# Fitting a nanobody's loops to an aldolase surface

The target was 2,4-dihydroxyhept-2-ene-1,7-dioic acid aldolase from Gammaproteobacteria, or possibly one domain of it: MFQAQTTVQAQKADKYIKTLAKHFSKKVTVENNEGVSKIIFSMGTCKMTLNNDTISLHCESSHQDGLEVVKDIISSHLIMLKELRSISIEWQDEMLIKD

The starting binder was a 126-residue nanobody, numbered here sequentially rather than by an antibody scheme: QVQLVESGGGLVQAGDSLRLSCAASGRGFSLAPMGWFRQALGKEREFVAVITALSRRTYYTDSVKGRFTISRDNAKNTVYLQMNSLKPEDTAVYYCARDDYGLGGLDRPPSYFDYWGQGTQVTVSS

A model of the two together, with the target as the first chain:
């Protein structure tokens, strides 16, 4: 399993998570639980977790190329949000041992 | 108001090169993956190449790897397909496409692309 994590800070973090979840739900399954939204793509997943003014983003895929696609989808959509337009998104990648 | 207009097609001989261009209008070009598809007479439209928005990663169908190169120029809102070592099997109408949701990962069906150009004919004679 390939993973990547990042965090972003926004005063409208709660609104931004809801906006992104609603946007993606038009084409893919989004599981919403209080403060957490999981977007399920065909090539991987992204879990968005709200903690005050912080959005934690955790992407997973069983394939390295799938992980890179998920990261690109999420990054491109984050920078459409007003407070995040100019940020540089730094992903921390890791591979878990396959069982 | 996204519009995509392909150009650069034509009749060439096997082994020749062609460069296709796709001029895009409308907002958000720099944030959307862009792709090329082709449709030969009597066949379904098939994936050729895609380039992602931010990471600029490229993916190709197996039959064109090493011969075709997709690229983008965000300042000009343009996507290119450089086609080298053309074969008669490459004869098709080539379509530019835009993927606003980024869902065209490793499985790139046409249904994942939201906007399409009119197509440009490429004919490769032996």
């Amino acid at each position: 399993m390939f993973q990547a994590q990042t965090t972003v800070q926004a005063q409208k973090a709660d609104k931004y998570i809801k906006t992104l979840a609603k946007h993606f739900s038009k084409k893919v399954t989004v599981e919403n639980n209080e403060g957490v939204s999981k977007i399920i793509f065909s090539m991987g997943t992204c879990k968005m977790t709200l903690n005050n003014d912080t959005i934690s983003l955790h992407c997973e895929s069983s394939h390295q190329d799938g992980l890179e696609v998920v990261k690109d989808i999420i990054s491109s959509h984050l920078i459409m949000l007003k407070e995040l337009r100019s940020i540089s998104i730094e992903w921390q990648d890791e591979m878990l041992i396959k069982d | 108001q996204v519009q995509l207009v392909e150009s650069g097609g034509g009749l060439v001989q096997a082994g020749d090169s062609l460069r296709l261009s796709c001029a895009a209008s409308g907002r958000g070009f720099s944030l959307a993956p862009m792709g090329w598809f082709r449709q030969a007479l009597g066949k379904e439209r098939e994936f050729v190449a895609v380039i992602t928005a931010l990471s600029r990663r490229t993916y190709y169908t197996d039959s064109v790897k090493g011969r075709f190169t997709i690229s983008r120029d965000n300042a000009k809102n343009t996507v290119y397909l450089q086609m080298n070592s053309l074969k008669p099997e490459d004869t098709a109408v080539y379509y530019c496409a835009r993927d606003d949701y980024g869902l065209g990962g490793l499985d790139r069906p046409p249904s994942y692309f939201d906007y399409w150009g009119q197509g440009t004919q490429v004919t490769v004679s032996s």

The site was mostly helical. One target stretch, from Asp65 to Met80, offered acidic side chains such as Glu68 and Asp72 alongside nonpolar ones such as Val69, Ile73 and Ile79. Another carried His23 and Lys27, with Val28 and Phe41 nearby. The binder's CDR1 and CDR2 loops met the first stretch, while CDR3 reached both.

All structures and outcomes here are model predictions, untested by experiment. Each trial was made from, and compared with, the best design so far, called the working design.

## The contact leucines and the base of CDR3

Trial 1 combined L31D and L106D. The binder's Leu31 had rested on the target's Ile79 and Met80, and Leu106 against Asp65. The interface was predicted to weaken, and the variant could not be placed reliably. One aspartate may have spoiled a nonpolar contact, or the other may have been repelled by Asp65.

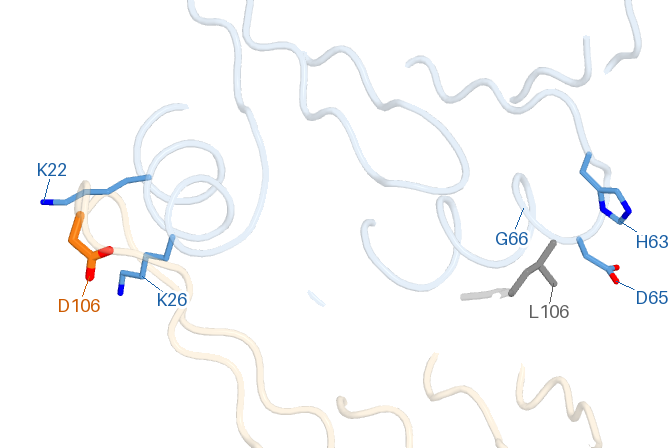
L106D, laid onto the earlier pose near target Lys26, His63, Asp65 and Gly66, with the old side chain gray, the new one orange and target residues blue. Each close-up shows one of several predicted models, with close polar atoms joined by dashes; only those that persist from model to model count as bonds in the text.

Trial 2 made one replacement, D100P, at a CDR3 residue that only grazed the target's His77. Computationally, this binder compared unfavorably with the working design and had no dependable pose. So faint a contact explains little, though proline's restricted backbone may have distorted the loop.

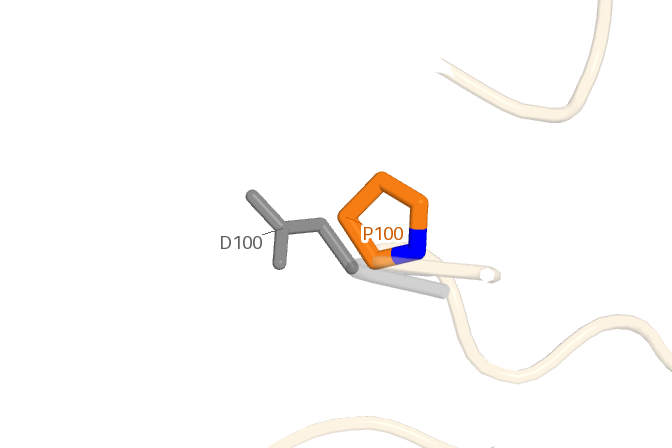
D100P, with no target residue close enough to be drawn.

## CDR2 at Asp72, CDR3 at Lys27

Trial 3 paired A53G with L54I. Both original residues hydrogen-bonded to the target's Asp72 through their backbones, and Leu54 also lay against Asp72, Ser75 and Ser76. The predicted effect on binding was detrimental, with the pose left uncertain. Glycine adds flexibility and isoleucine branches close to the backbone, so either could have disturbed this turn.

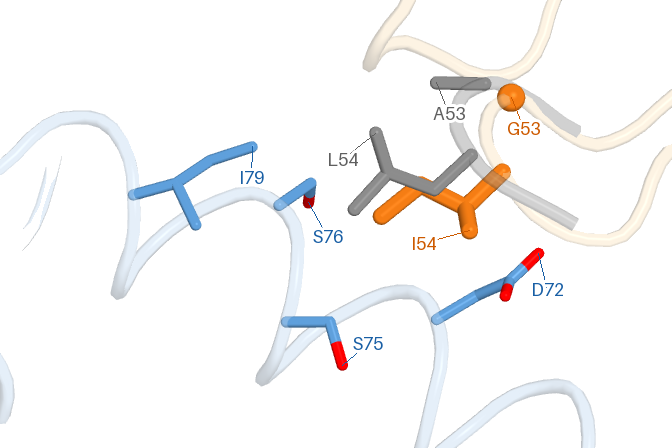
A53G and L54I beside target Asp72, Ser75, Ser76 and Ile79.

Trial 4 tried L54S at that same leucine, together with Y101F, where the binder's tyrosine leaned on the target's His23 and Lys27. In terms of predicted binding, this was a step backward, and no trustworthy complex emerged. The cost could have come from losing leucine's bulk, tyrosine's hydroxyl, or both.

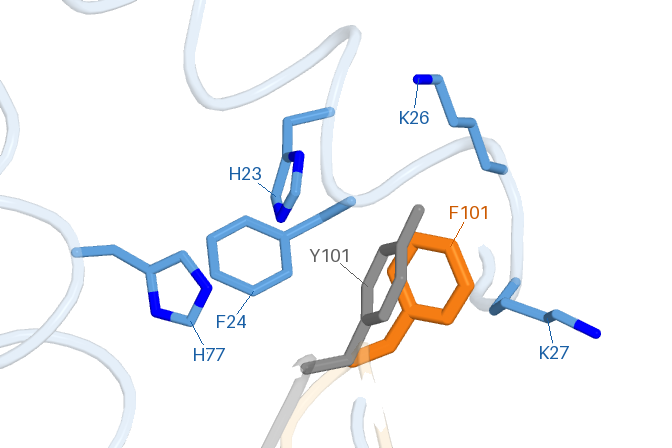
Y101F near target His23, Phe24, Lys26, Lys27 and His77.

Trial 5 brought in A53E and G105W. The backbone of Ala53 bonded to the target's Asp72, while Gly105 just brushed Val69. The pair was expected to lower binding, and the binder's position was unclear. Glutamate may have put like charges together, and tryptophan may have lacked room.

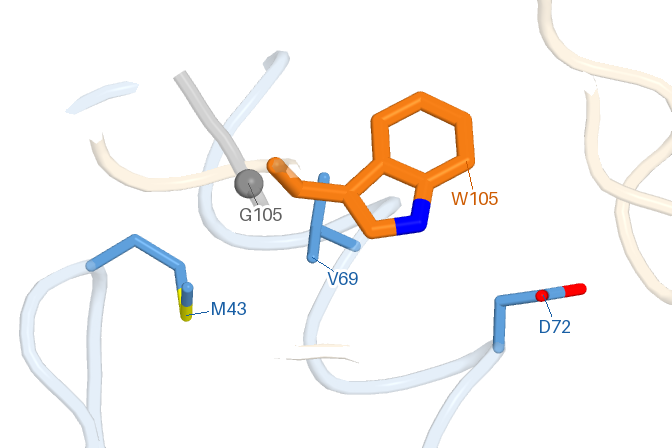
G105W, laid onto the earlier pose, near target Met43, Val69 and Asp72.

Trial 6 joined S55N to Y101V. Ser55 made another backbone hydrogen bond to the target's Asp72, and Tyr101 lay against His23 and Lys27. Per the model, affinity probably fell, again without a credible pose. Valine cannot cover the surface that a ring does, though the asparagine might equally have upset CDR2.

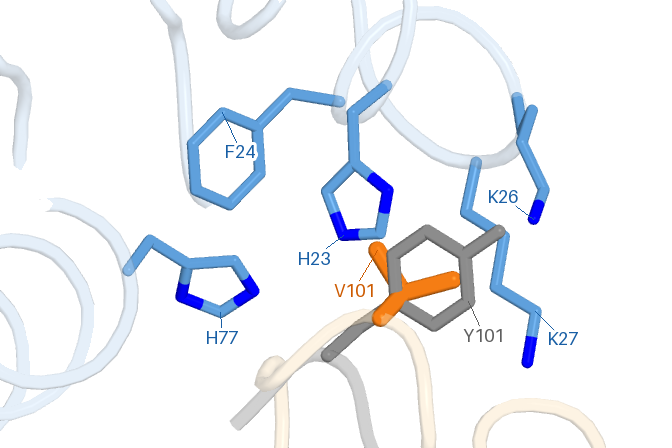
Y101V near target His23, Phe24, Lys26, Lys27 and His77.

## The helix face around Asp65 and Val69

Trial 7 introduced R57P and Y59Q. The binder's Arg57 formed a salt bridge with the target's Asp65 and touched Glu68, while Tyr59 covered Asp65 and Val69. The modelled interface became weaker, and its geometry was unresolved. Proline may have strained the backbone, and glutamine offered Val69 less nonpolar surface. The working design was still the starting one.

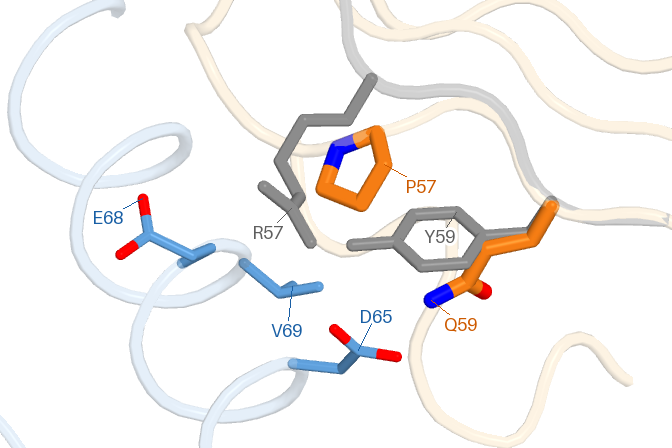
R57P and Y59Q, laid onto the earlier pose, beside target Asp65, Glu68 and Val69.

Trial 8 coupled Y59F, at the ring over the target's Asp65 and Val69, with P109G, at a CDR3 position with no lasting target contact. Computationally, this binder compared favorably, and both replacements entered the working design. Phe59 kept the tyrosine's contacts and Gly109 made none, but the binder's Leu106 traded Asp65 for Phe41 and Ile73. A more flexible CDR3 may have let that leucine settle among nonpolar partners, although neither replacement was tested alone.

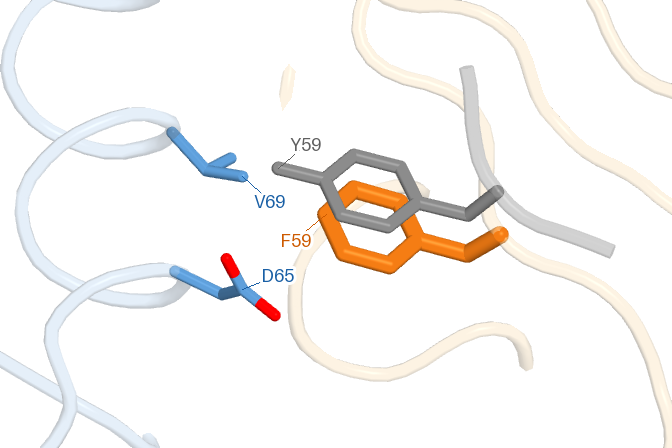
Y59F beside target Asp65 and Val69.

Trial 9 combined R57L and D114E. Each original residue held a salt bridge, Arg57 to the target's Asp65 and Asp114 to Lys27, and the arginine also touched Glu68. The predicted effect was favorable, and both replacements were carried forward. Leu57 kept the Glu68 contact but gave up the bridge, while Glu114 still paired with Lys27. Exposed salt bridges often contribute little, which may explain why one was dispensable. The gain could have come from leucine's packing or glutamate's longer reach.

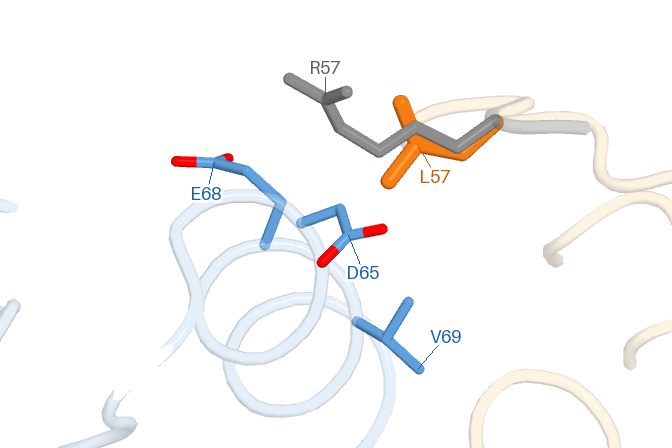
R57L beside target Asp65, Glu68 and Val69.

## The Ile79 patch and the body of CDR3

Trial 10 made L31V and A53G. Leu31 sat on the target's Ile79 and Met80, and the backbone of Ala53 bonded to Asp72. For predicted binding, this was a large step backward. Val31 kept both partners and added Ser76, and the binder's Ser55 and Leu57 picked up contacts with Asp72 and Val69, respectively. However, both Gly53 and Leu54 lacked the earlier backbone bonds to Asp72. A loosened CDR2 turn would fit this result and trial 3, though A53G was never isolated.

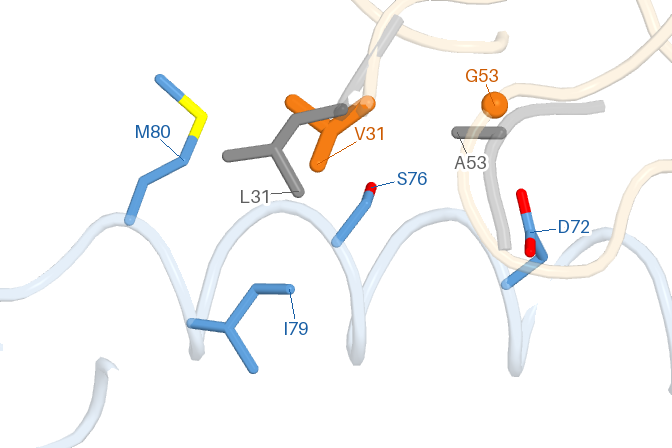
L31V and A53G near target Asp72, Ser76, Ile79 and Met80.

Trial 11 paired Y101E with L106M. Tyr101 lay against the target's His23 and Lys27, and Leu106 now nestled among Phe41, Val69 and Ile73. These replacements were expected to lower binding sharply, and no reliable pose was found. Any attraction between glutamate and Lys27 apparently could not make up for losing the ring, the leucine's branched shape, or both.

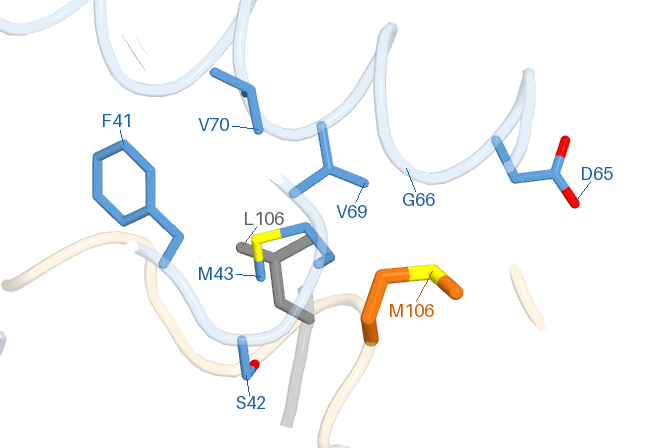
L106M among target Phe41, Ser42, Met43, Asp65, Gly66, Val69 and Val70.

Trial 12 tested Y112S alone, at a CDR3 residue with no consistent target contact. Per the model, it probably boosted affinity, and it joined the working design. Ser112 made no steady contact either, but its neighbor Ser111 gained a backbone hydrogen bond to the target's Lys27. Removing the bulky ring may have let the loop approach the lysine, so a residue outside the interface could still shape it.

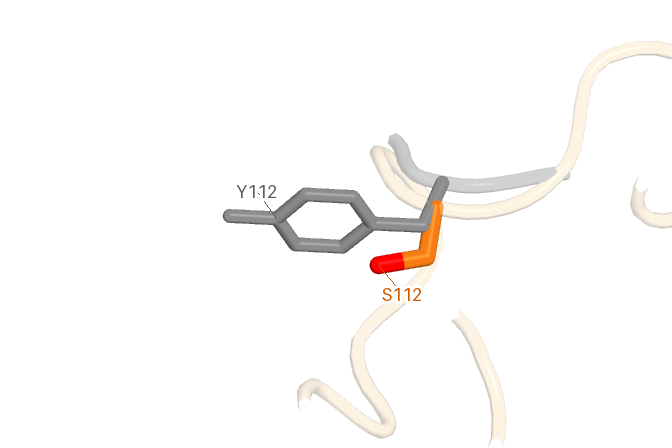
Y112S, with no target residue close enough to be drawn.

## Polar anchors and the Val69 surface

Trial 13 introduced T52V and E114N. The binder's Thr52 by now rested against the target's Asp72, and Glu114 paired with Lys27. The interface was predicted to become weaker. Val52 touched both Asp72 and Val69, and Leu54 also met Asp72, but Asn114 had no steady partner. The lost salt bridge plausibly outweighed the added packing, although removing threonine's hydroxyl beside an aspartate may also have hurt.

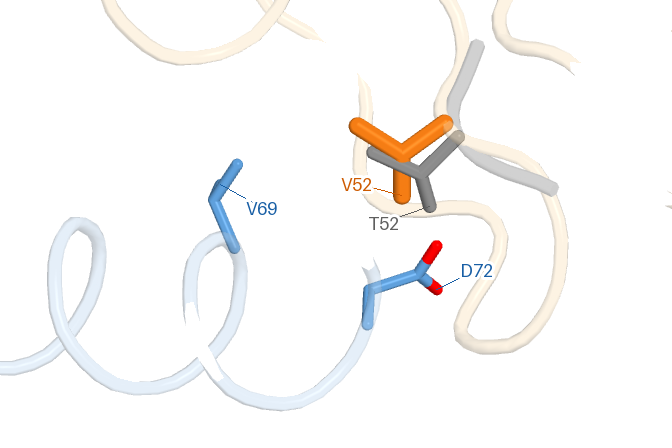
T52V beside target Val69 and Asp72.

Trial 14 made only L106Y, where the leucine contacted the target's Phe41, Gly66, Val69 and Ile73. Computationally, this binder fared far worse than the working design. Tyr106 kept Gly66 and Val69 but exchanged Phe41 and Ile73 for Met43 and Asp65, and the binder's Thr52 lost touch with Asp72. The ring seemed unable to sit where leucine had. A hollow suited to leucine's size and shape would also fit the earlier aspartate and methionine variants.

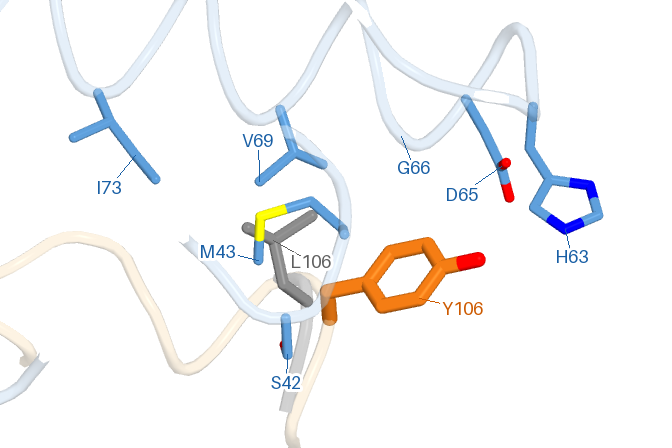
L106Y among target Ser42, Met43, His63, Asp65, Gly66, Val69 and Ile73.

Trial 15 combined T52K and D100N. Thr52 touched the target's Asp72, and Asp100 now made a backbone hydrogen bond to His77. The predicted effect was strongly detrimental, leaving no convincing pose. Lysine may have been too long for the space beside Asp72, despite its complementary charge. Asparagine could in principle keep a backbone bond, so the contacts do not reveal its part.

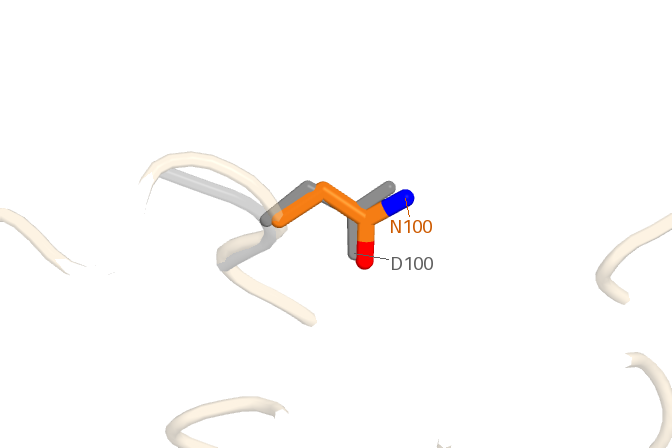
D100N, laid onto the earlier pose, with no target residue close enough to be drawn.

Trial 16 restored two starting residues with F59Y and E114D. Phe59 covered the target's Asp65 and Val69, and Glu114 bridged to Lys27. In predicted binding, this was a loss relative to the working design. Both restored residues kept those partners, while the binder's Leu57 gained Val69 and Thr52 lost Asp72. The contacts offer little explanation, but the result suggests that at least one of Phe59 and Glu114 had been helping.

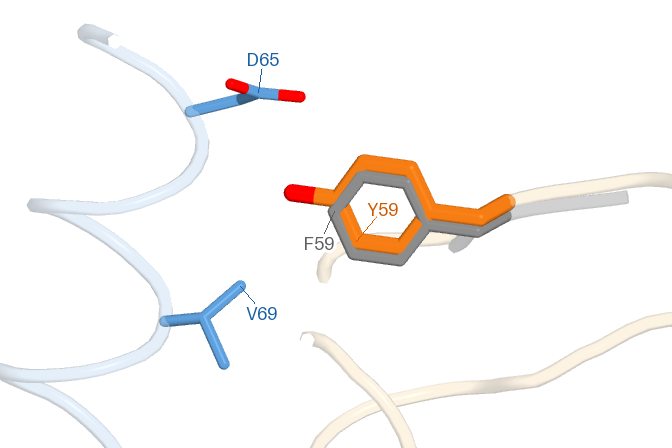
F59Y beside target Asp65 and Val69.

Trial 17 tried F59K alone, replacing the ring over the target's Asp65 and Val69. It was expected to lower binding greatly. Lys59 formed a salt bridge with Asp65 but lost Val69, and the binder's Thr52 again parted from Asp72. Covering Val69 with a ring apparently mattered more than pairing charges, which also fits the glutamine variant of trial 7.

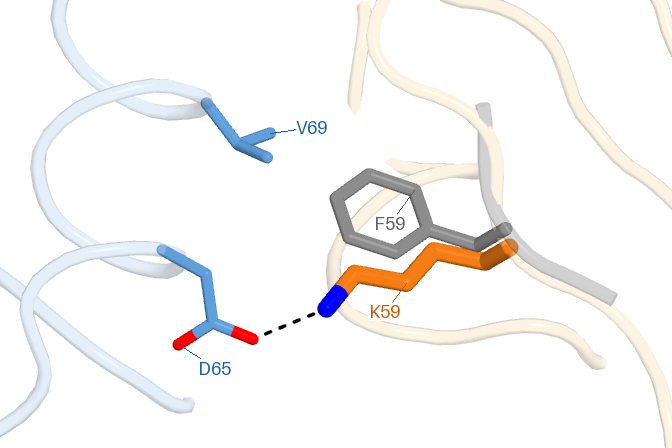
F59K beside target Asp65 and Val69.

## The interface as a whole

The best design was the one from trial 12, carrying R57L, Y59F, P109G, Y112S and D114E. It was predicted to bind far better than the starting nanobody, with a confidently modelled interface.

Its sequence was: QVQLVESGGGLVQAGDSLRLSCAASGRGFSLAPMGWFRQALGKEREFVAVITALSRLTFYTDSVKGRFTISRDNAKNTVYLQMNSLKPEDTAVYYCARDDYGLGGLDRGPSSFEYWGQGTQVTVSS

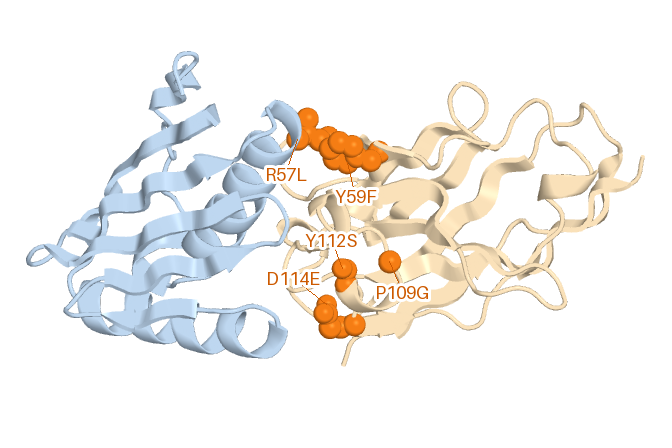
The whole final complex, with the target pale blue, the binder pale orange and the side chains that differ from the start as orange spheres.

The predictions favored a binder that gripped the target's Asp72 through the backbone of Ala53, Leu54 and Ser55, helped by the Ser55 side chain and a compact Thr52. Around that anchor, they favored nonpolar side chains: Leu31 on Ile79 and Met80, Leu57 against Glu68, Phe59 over Val69, and Leu106 among Phe41, Val69 and Ile73. The binder's Leu103, never varied, covered Lys27, Val28 and Phe41.

At the target's Lys27, the favored arrangement was tyrosine at binder position 101, glutamate at 114 and a backbone bond from Ser111, with small residues at 109 and 112 in the supporting loop. The binder's Asp100 and Asp107 added hydrogen bonds to His77 and Ser42, respectively.

The clearest things to avoid, each tested alone, were proline at 100, tyrosine at 106 and lysine at 59. Paired replacements also cautioned against altering the CDR2 turn, replacing Tyr101 or removing the charge at 114. Although the long helix was acidic, the predictions favored backbone hydrogen bonds and well-fitted nonpolar side chains over adding positive charge.